Reading a minibinder's interface with thiamine pyrimidine synthase

The surface we are covering on this bacterial thiamine pyrimidine synthase has two parts. One is a greasy helix near the start of the chain, rich in leucine and isoleucine. The other is a gathering of loops and strand residues, where aromatic rings lie among charged side chains and exposed backbone. Our binder is a chain of 65 residues folded into three helices.

Here is the target: MKILPLILSCLFALAGCGEQPAPQPAGGLPKVRLALNWFPEAEHGGFYAAQVHGYFQEQGVEVEILAGGPDAPVIQRVATGAVEFGVTNADDVLNARAQQAPVVALLAPYQTNPRCIMVHASAGITKIDQLRNLTIGLSQRPAFSHYLRKKFPLTGVQIVPYPGNVTQFLMDPRFAQQAYIFSEPFIARKQGADPQVLMVSDIGFNPYASVLIATEQTITQHPEMVQAMVRASAAGWTHYVRESGPTDQHLHALNPEMDLDLLAYGAEQSRLLVLAADQPLGSMTLERWQTLLQQMQDAELIEAGTVKAEEAFTTRFLP

And here is the starting binder: MSRLEEIIEEAKKIFGYLLVYVGLSEEDIEEFFEAVREFFGLSDDEYEELVEALEEVKEGYEERN

Co-folded model of the target and the binder:
Amino acid sequence: MKILPLILSCLFALAGCGEQPAPQPAGGLPKVRLALNWFPEAEHGGFYAAQVHGYFQEQGVEVEILAGGPDAPVIQRVATGAVEFGVTNADDVLNARAQQAPVVALLAPYQTNPRCIMVHASAGITKIDQLRNLTIGLSQRPAFSHYLRKKFPLTGVQIVPYPGNVTQFLMDPRFAQQAYIFSEPFIARKQGADPQVLMVSDIGFNPYASVLIATEQTITQHPEMVQAMVRASAAGWTHYVRESGPTDQHLHALNPEMDLDLLAYGAEQSRLLVLAADQPLGSMTLERWQTLLQQMQDAELIEAGTVKAEEAFTTRFLP
Amino acid sequence: MSRLEEIIEEAKKIFGYLLVYVGLSEEDIEEFFEAVREFFGLSDDEYEELVEALEEVKEGYEERN
């Protein structure tokens, strides 16, 4: 448990790194920043693949990918012009527009949202509407959690904070928890558990994930740059889901917490979520945006009449 | 950025990493806040600003996770 030595170790690093971040110089190509919403993981693999395999350079832009984390206010950074592009989820785009941030979705790599609930297979629960008489580690702030808790009675369910790891799941056959399909179920299985995955998309809450965004102003003033970014990112995602090896090596170097076997598993799961039958990679439809908006309004996360779904995205730059 | 802003930005990165990959109890969180204050000698006002910023990181963690 002793977290204090780790804290002290990190604080010594702070003393050496308390100075300003260095700005990037010109490399001969127009430079843009792409702010990600999380740490380097398989969730962003296609964007890193575009960089690793030179697709941004082929399109005439030099892209600085800025890793995120819990402290990554991507919407704010994009809306204020601190970065030209960001990555977020579709429900965040709608919420941002409800708060008058003029962000627009450009490319939607994840056609199926990776969010799930993980239970023990021994519980005999195979659908989210069957959740009952369990303790579930579930954060209450995310949109999916609001949707789930308002839609289902969850009879006999005790909700506790999501623990951030699988330790309690491993120790207690009556413990379930939120997860992403490409992370916690793999980790739990490696440690001898038999997790059953209950995809949140199966109950119809299916926001596009890892959505590339920019402001209305960037789209209007720099449409060639936007086209280049979308085309390169789509190529990166296409490459990543077919072959992830070099990208996995790059991600592991950026984030040593992501072991290569976990990254390879994440890429394989991403293939299933990125490649939808009958839909081109990265595609979006008004119907799906309207469905999500209605769901967020029903869950009282967005006030009716404040957002127009047709303004939240554009297919103008999709291949 | 000011010196305080730089300290807060780096503390946010470290705190976010610990929340996601290590897991922090409420006691661990309190220990982290205090360790930052003591290491940098933050005034009460600076500490309050740090706590507000780190609570936002915790909220962002809970929003996603």
């Amino acid at each position: 448990m002793k977290i204090l030595p780790l804290i002290l170790s990190c604080l010594f690093a702070l003393a050496g790194c308390g100075e300003q971040p260095a700005p990037q110089p010109a490399g001969g190509l127009p430079k843009v920043r792409l702010a990600l919403n999380w740490f380097p993981e398989a969730e962003h693999g296609g964007f890193y693949a575009a960089q690793v395999h030179g697709y941004f350079q082929e399109q005439g832009v030099e892209v600085e990918i800025l890793a995120g984390g819990p402290d990554a206010p991507v919407i704010q950074r994009v809306a204020t012009g601190a970065v030209e592009f960001g990555v977020t989820n579709a429900d965040d785009v709608l919420n941002a527009r409800a708060q008058q941030a003029p962000v627009v979705a450009l490319l939607a790599p994840y056609q199926t949202n990776p969010r799930c609930i993980m239970v023990h297979a021994s519980a005999g629960i195979t659908k989210i509407d069957q959740l009952r008489n369990l303790t579930i580690g579930l954060s209450q702030r995310p949109a999916f959690s609001h949707y789930l808790r308002k839609k289902f009675p969850l009879t006999g369910v005790q909700i506790v904070p999501y623990p951030g790891n699988v330790t309690q799941f491993l120790m207690d056959p009556r413990f379930a928890q939120q997860a992403y399909i490409f992370s916690e179920p793999f980790i739990a299985r490696k440690q001898g558990a038999d997790p059953q995955v209950l995809m949140v998309s199966d109950i119809g809450f299916n926001p596009y994930a890892s959505v590339l965004i920019a402001t209305e102003q960037t789209i209007t003033q720099h449409p060639e740059m936007v086209q280049a970014m979308v085309r390169a990112s789509a190529a990166g995602w296409t490459h990543y889901v077919r072959e992830s090896g070099p990208t996995d090596q790059h991600l592991h170097a950026l984030n040593p917490e992501m072991d290569l076997d976990l990254l390879a598993y994440g890429a394989e799961q991403s293939r299933l979520l990125v490649l939808a039958a009958d839909q081109p990679l990265g595609s979006m439809t008004l119907e799906r945006w309207q469905t999500l908006l209605q769901q967020m309004q029903d869950a009282e996360l967005i006030e009716a009449g404040t957002v127009k779904a047709e303004e939240a995205f554009t297919t103008r730059f999709l291949p | 950025m000011s010196r305080l802003e730089e300290i807060i930005e780096e503390a946010k990165k470290i705190f976010g990493y610990l929340l996601v990959y290590v897991g922090l109890s409420e006691e661990d969180i309190e220990e982290f806040f205090e360790a930052v204050r003591e290491f940098f000698g933050l005034s009460d006002d600076e500490y309050e600003e740090l706590v507000e910023a780190l609570e936002e990181v915790k909220e962002g963690y809970e929003e996603r996770n």

All the structures you will hear about, and all the effects on binding, come from computer prediction and not from measurement. Each design is made from the best one so far, which I call the reference, and is compared with it.

We begin with E63A, which is expected to make no real difference. Glu63, on the binder's third helix, only grazes the target's Arg141 and Pro142, and alanine does the same. An acid near an arginine looks useful, but this one forms no salt bridge here, so there is probably little to lose. The starting binder remains the reference.

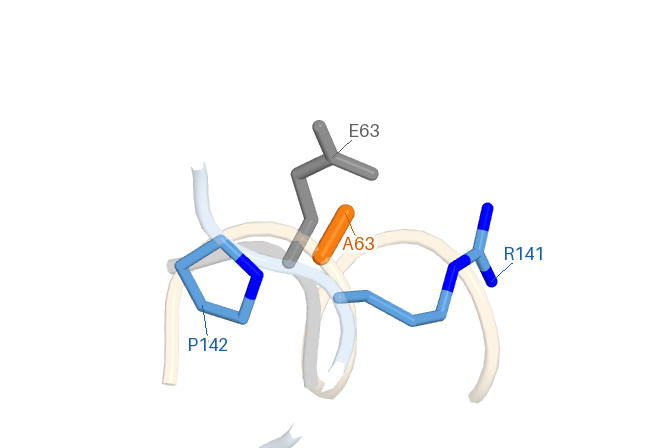
E63A beside the target's Arg141 and Pro142, with the old side chain in gray, the new one in orange and target residues in blue. Here and below, any dashes link polar atoms that lie close in one sampled model; the text goes by what most predictions agree on, which may be fewer bonds.

L18I is also predicted to be neutral. Leu18, on the first helix, rests against Leu6 of the target's greasy helix. Isoleucine branches closer to the backbone and finds no lasting partner, which suggests that this contact contributes little. We keep leucine.

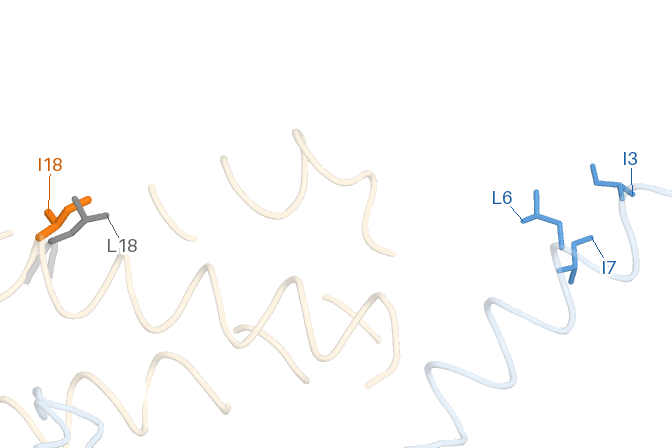
L18I with the target's Ile3, Leu6 and Ile7.

Y21K, further along that helix, is expected to hurt. The binder's Tyr21 lies against the target's Phe39, Glu257 and Met258, and hydrogen-bonds to Glu41 and Asn255. With lysine, the binder can no longer be placed reliably. You might think a positive charge would suit those glutamates, but the site seems to favor what tyrosine combines: a flat ring for packing and a hydroxyl at its tip. Tyrosine stays.

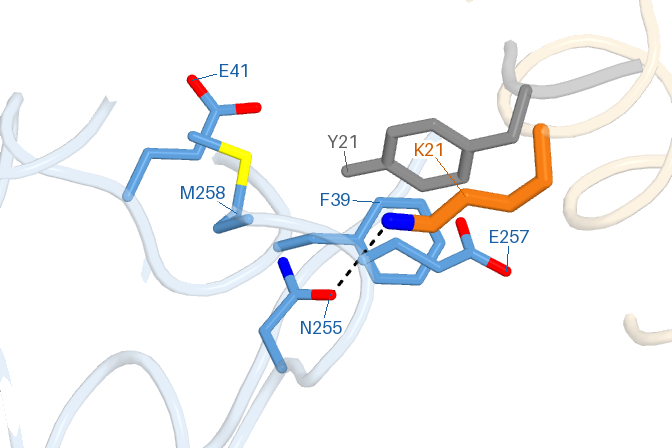
Y21K among the target's Phe39, Glu41, Asn255, Glu257 and Met258.

Now try the opposite exchange, K12Y. This is expected to hurt as well. Lys12, on the binder's first helix, sits against the target's Asp71, and with tyrosine the model settles on no trustworthy arrangement. A flexible, positive side chain plausibly suits that acidic neighbor better than a bulky ring, though we have no new contacts to check the idea against. The reference is unchanged.

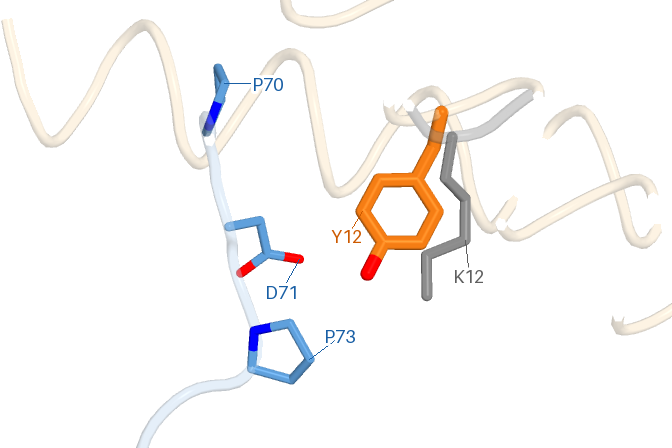
K12Y near the target's Pro70, Asp71 and Pro73.

At the binder's very tip, N65V is expected to help. Asn65 leans on the target's Tyr162 and uses its backbone to hydrogen-bond with Ser139 and Gln178. Valine keeps Tyr162 and Gln178, but its backbone trades Ser139 for Arg115. Nearby, the backbone of the binder's Glu62 takes over Ser139, and its Arg64 gains a bond to the backbone of the target's Pro70. Since position 65 makes its hydrogen bonds through the main chain, a compact, nonpolar side chain may simply seat the tail better against the aromatic ring. This design becomes the reference.

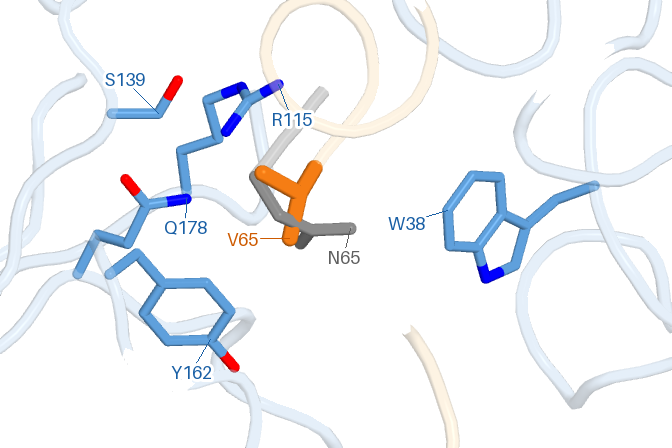
N65V with the target's Trp38, Arg115, Ser139, Tyr162 and Gln178.

Next door, R64K leaves predicted binding about where it was. The binder's Arg64 lies on the target's Trp38 and donates hydrogen bonds to the backbone of Pro70 and Ala72. Lysine does all this and reaches the backbone of Gly69 too, although the main-chain bond to the target's Arg115 drops out. Both residues have a long stem and a positive tip, apparently enough for a ring beside backbone carbonyls. Arginine stays in the reference.

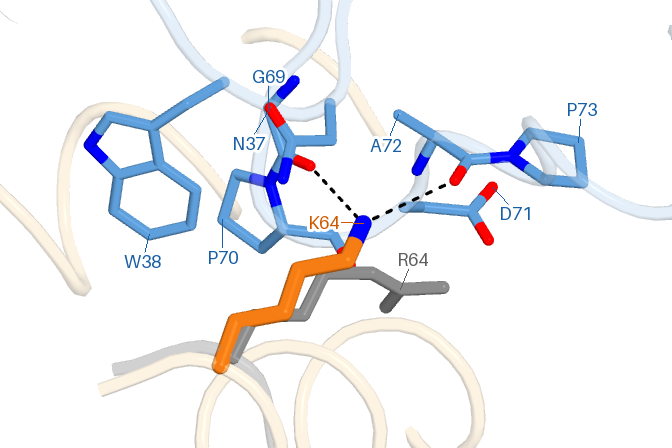
R64K beside the target's Asn37, Trp38 and the loop from Gly69 to Pro73.

What about V22F? No appreciable change is expected. Val22, late in the binder's first helix, touches the target's Leu6 and bonds through its backbone to Asn165. Phenylalanine keeps the backbone bond and loses Leu6, while the binder's Tyr17 and Val57 pick up packing on the target's Phe39 and Pro70, respectively. The larger ring finds no partner of its own, and we leave it behind.

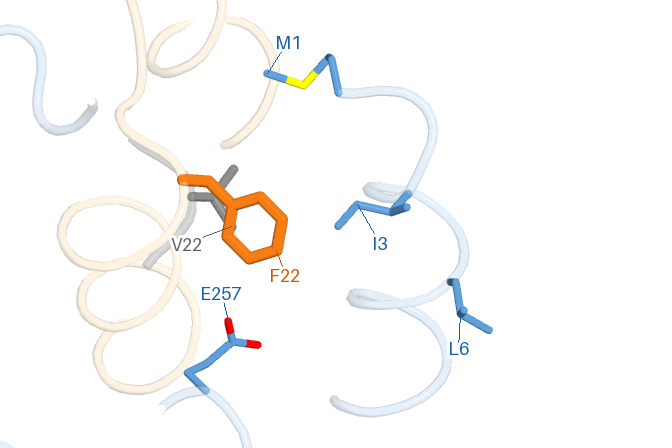
V22F with the target's Met1, Ile3, Leu6 and Glu257.

With G60R, the predicted effect is again negligible. Gly60, on the third helix, hardly reaches the target's Pro70. Arginine lies across Pro70 and Pro73 and bonds to the Pro70 backbone, and the binder's Arg64 gains a salt bridge with the target's Glu43. But there are losses too, including the salt bridge from the binder's Lys12 to the target's Asp71 and the backbone bond from its Val22 to Asn165. The gains and losses may cancel, and glycine stays.

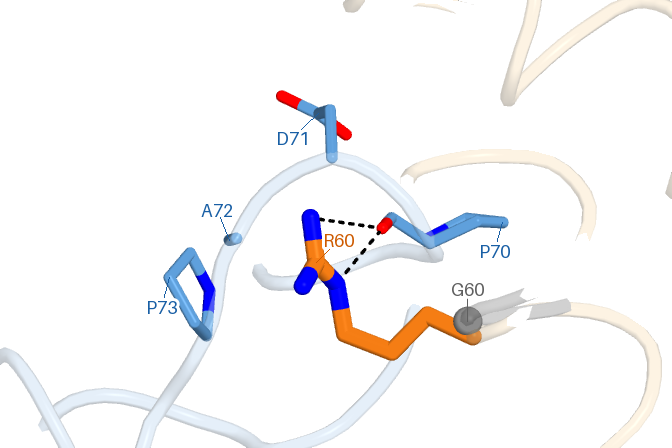
G60R beside the target's Pro70, Asp71, Ala72 and Pro73.

I14W+L19Y+Y21R changes the first helix in three places and is expected to hurt badly. In the reference, Ile14 nestles against the target's Cys10 and Leu11, Leu19 skims Gly164, and Tyr21 holds its site by Phe39, Glu41 and Asn255. The new design has no dependable placement. Losing Tyr21 is a reasonable suspect, given the lysine result, but the two added rings could also crowd the interface. We cannot divide the blame, and we keep none of these mutations.

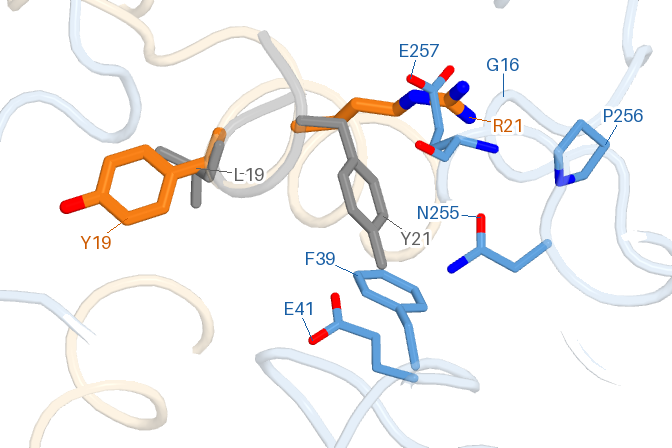
Y21R and L19Y laid onto the reference's pose, with the target's Gly16, Phe39, Glu41, Asn255, Pro256 and Glu257.

G23Q+E31H+V57M is spread across the binder, and it too is expected to hurt a great deal. Gly23, in the loop after the first helix, brushes the target's Pro163, Gly164 and Asn165. Glu31, on the second helix, only just meets the target's Ile3 and Ile7, while Val57, on the third, rests on Asp71. Again the model cannot place the variant with confidence. Glutamine might restrict the turn, or methionine might be too long for its spot, but neither is tested alone. The reference stands.

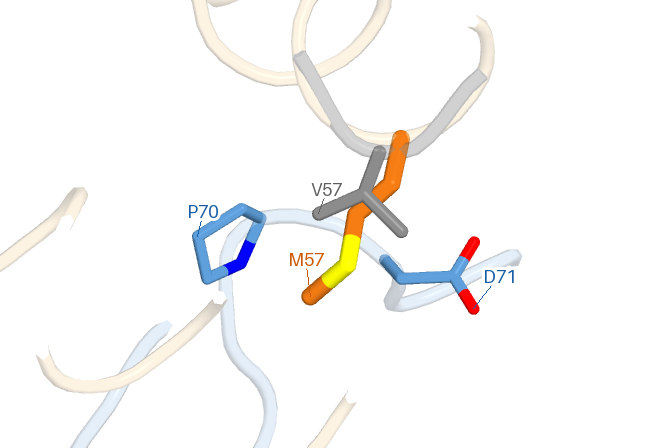
V57M laid onto the reference's pose, next to the target's Pro70 and Asp71.

Back on the first helix, Y17K is expected to help. The binder's Tyr17 packs against the target's Glu257 and hydrogen-bonds to it, whereas lysine lies along the target's Phe39. The binder's Val57 and Tyr61 also engage the target's Pro70, through packing and a backbone bond respectively. Meanwhile its Lys12 loses packing on Asp71, and its Glu62 loses a salt bridge with Arg141. A slimmer side chain may let the binder settle more comfortably, and positive charge may suit the acidic surroundings, though no salt bridge to Glu257 appears. Notice that the same exchange has opposite predicted effects at positions 17 and 21, just one helical turn apart. This is our new reference.

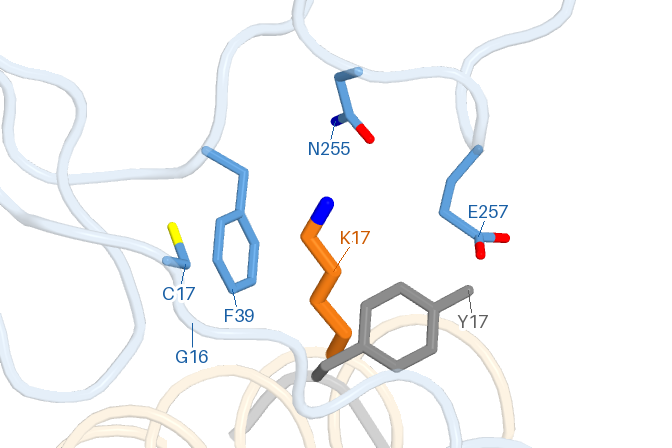
Y17K with the target's Gly16, Cys17, Phe39, Asn255 and Glu257.

V22I is expected neither to help nor to hurt. Valine and isoleucine both make the backbone bond to the target's Asn165, and the binder's Arg64 loses its backbone bond to Arg115 without evident cost. Together with the phenylalanine result, this suggests that position 22 tolerates a range of hydrophobic shapes. We stay with valine.

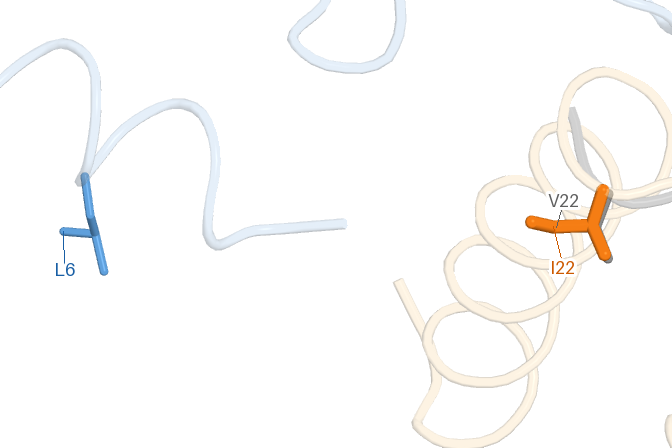
V22I near the target's Leu6.

On the second helix, F39I comes out level in the prediction. The binder's own Phe39 rests on the target's Phe12, and isoleucine meets Leu8 and Leu11 instead. One greasy contact replaces another along the same target helix, so an aromatic ring does not seem essential. The mutation is not carried forward.

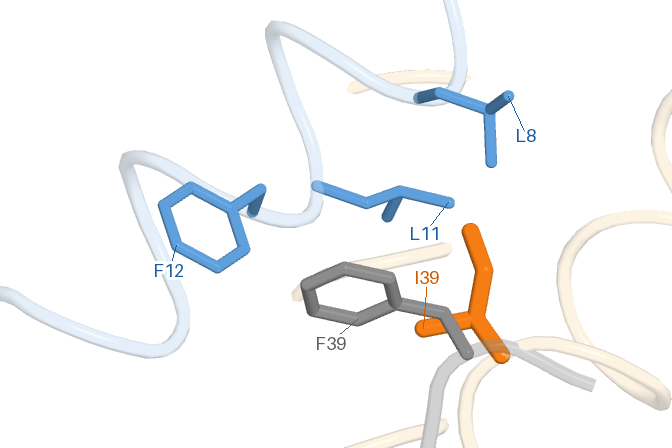
The binder's F39I against the target's Leu8, Leu11 and Phe12.

Then comes G23S, which is expected to hurt. Where the binder's Gly23 is only loosely in touch, serine hydrogen-bonds to the backbone of the target's Pro163 and Gly164, and to Asn165. Elsewhere some contacts form, but the binder's Val22 loses its bond to Asn165, its Phe39 leaves Phe12, and its Tyr61 loses the bond to Pro70. The contacts alone don't explain the outcome. Glycine can adopt backbone angles that are awkward for other residues, and a turn that needs them would also fit the earlier design containing Gln23. We keep glycine.

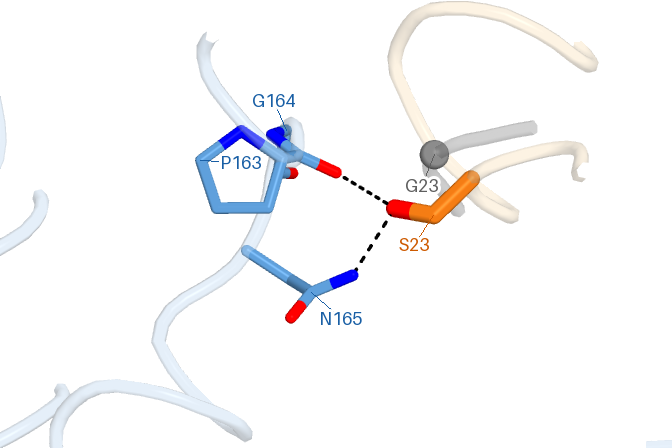
G23S beside the target's Pro163, Gly164 and Asn165.

For D28E, the expectation is little or no change. Asp28, on the binder's second helix, touches the target's Ile3. The longer glutamate holds no regular contact, while the binder's Glu62 regains its salt bridge with Arg141. An acid has little to offer an isoleucine, so that packing is probably incidental. Aspartate remains.

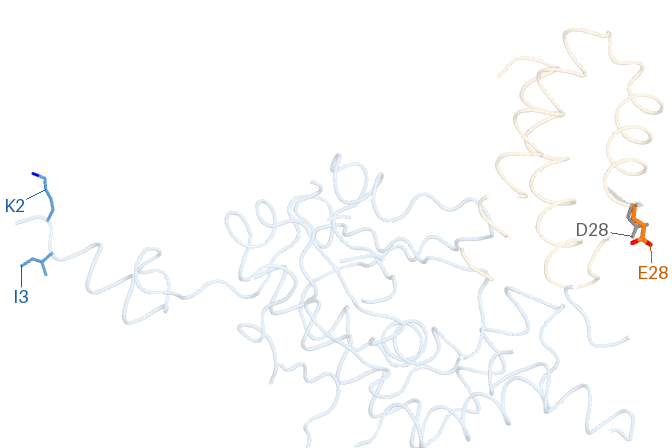
D28E near the target's Lys2 and Ile3.

Y21R+V22I+V65Q is expected to hurt severely. It removes the binder's Tyr21 from its site, enlarges Val22, and puts a longer polar residue where Val65 meets the target's Tyr162. No convincing bound arrangement emerges. V22I is neutral alone, so suspicion falls on the other two mutations. Every design lacking Tyr21 has fared worse, but Gln65 may contribute as well. The reference holds.

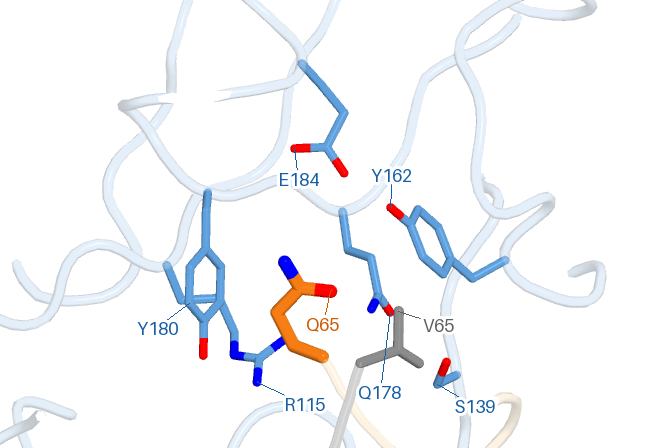
V65Q with the target's Arg115, Ser139, Tyr162, Gln178, Tyr180 and Glu184.

V20A+E63A+R64K is expected to help. On the first helix, Ala20 keeps valine's packing on the target's Trp38 and Phe39 but lets go of Pro70. Ala63 still touches the target's Arg141. The salt bridge that Glu63 makes in this reference is gone, and the binder's Glu62 now forms one instead. Lys64 lies against the target's Trp38 and Pro70, bonds to the backbone of Asn37, Gly69 and Ala72, and uses its own backbone to reach Arg115 and Tyr180. The binder's Tyr61 gains Trp38 while losing its backbone bond to Pro70.

Perhaps the smaller residue at 20 gives the third helix room to settle. But V20A is never tried alone, and the other two mutations are neutral singly on earlier references, so the credit belongs to the combination. All three are carried forward.

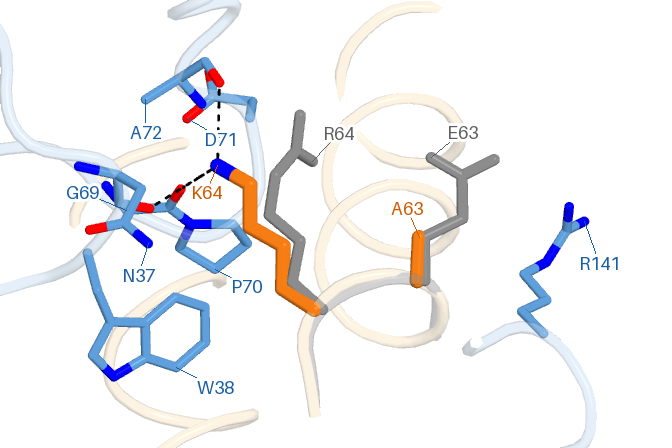
R64K and E63A with the target's Asn37, Trp38, Gly69 to Ala72, and Arg141.

That design is the best of the run, carrying Y17K+V20A+E63A+R64K+N65V. It is predicted to bind far better than the starting binder, and its interface is modelled with confidence.

Here is its sequence: MSRLEEIIEEAKKIFGKLLAYVGLSEEDIEEFFEAVREFFGLSDDEYEELVEALEEVKEGYEAKV

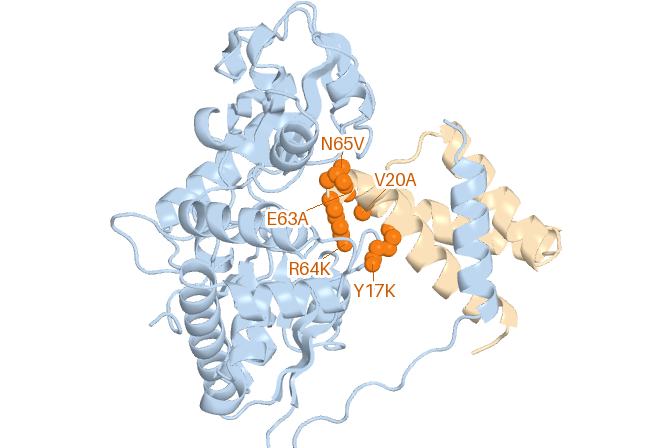
The whole final complex, with the target in pale blue, the binder in pale orange and the side chains that differ from the start as orange spheres.

So what does this target want? On the binder's first helix, the predictions favor tyrosine at 21, packing on the target's Phe39 and hydrogen-bonding to Glu41 and Asn255. They prefer lysine to tyrosine at both 12 and 17, beside the target's Asp71 and Phe39 respectively, and glycine in the turn at 23.

At the binder's tail, they favor valine at 65 against the target's Tyr162, and a long, positive side chain at 64, between Trp38 and the loop backbone. Lysine serves there in combination with alanines at 20 and 63. The binder's Tyr61 and Glu62 also sit in this part of the interface, though neither is tested. Hydrophobic residues at 14, 18, 22, 32, 39 and 40 cover the greasy helix, and exact shape seems to matter little at 18, 22 and 39.

The predictions argue against a basic residue at 21, tyrosine at 12 and a side chain at 23. They also caution against judging a mutation by its own new contacts: Arg60 and Ser23 both add hydrogen bonds, and neither is expected to help.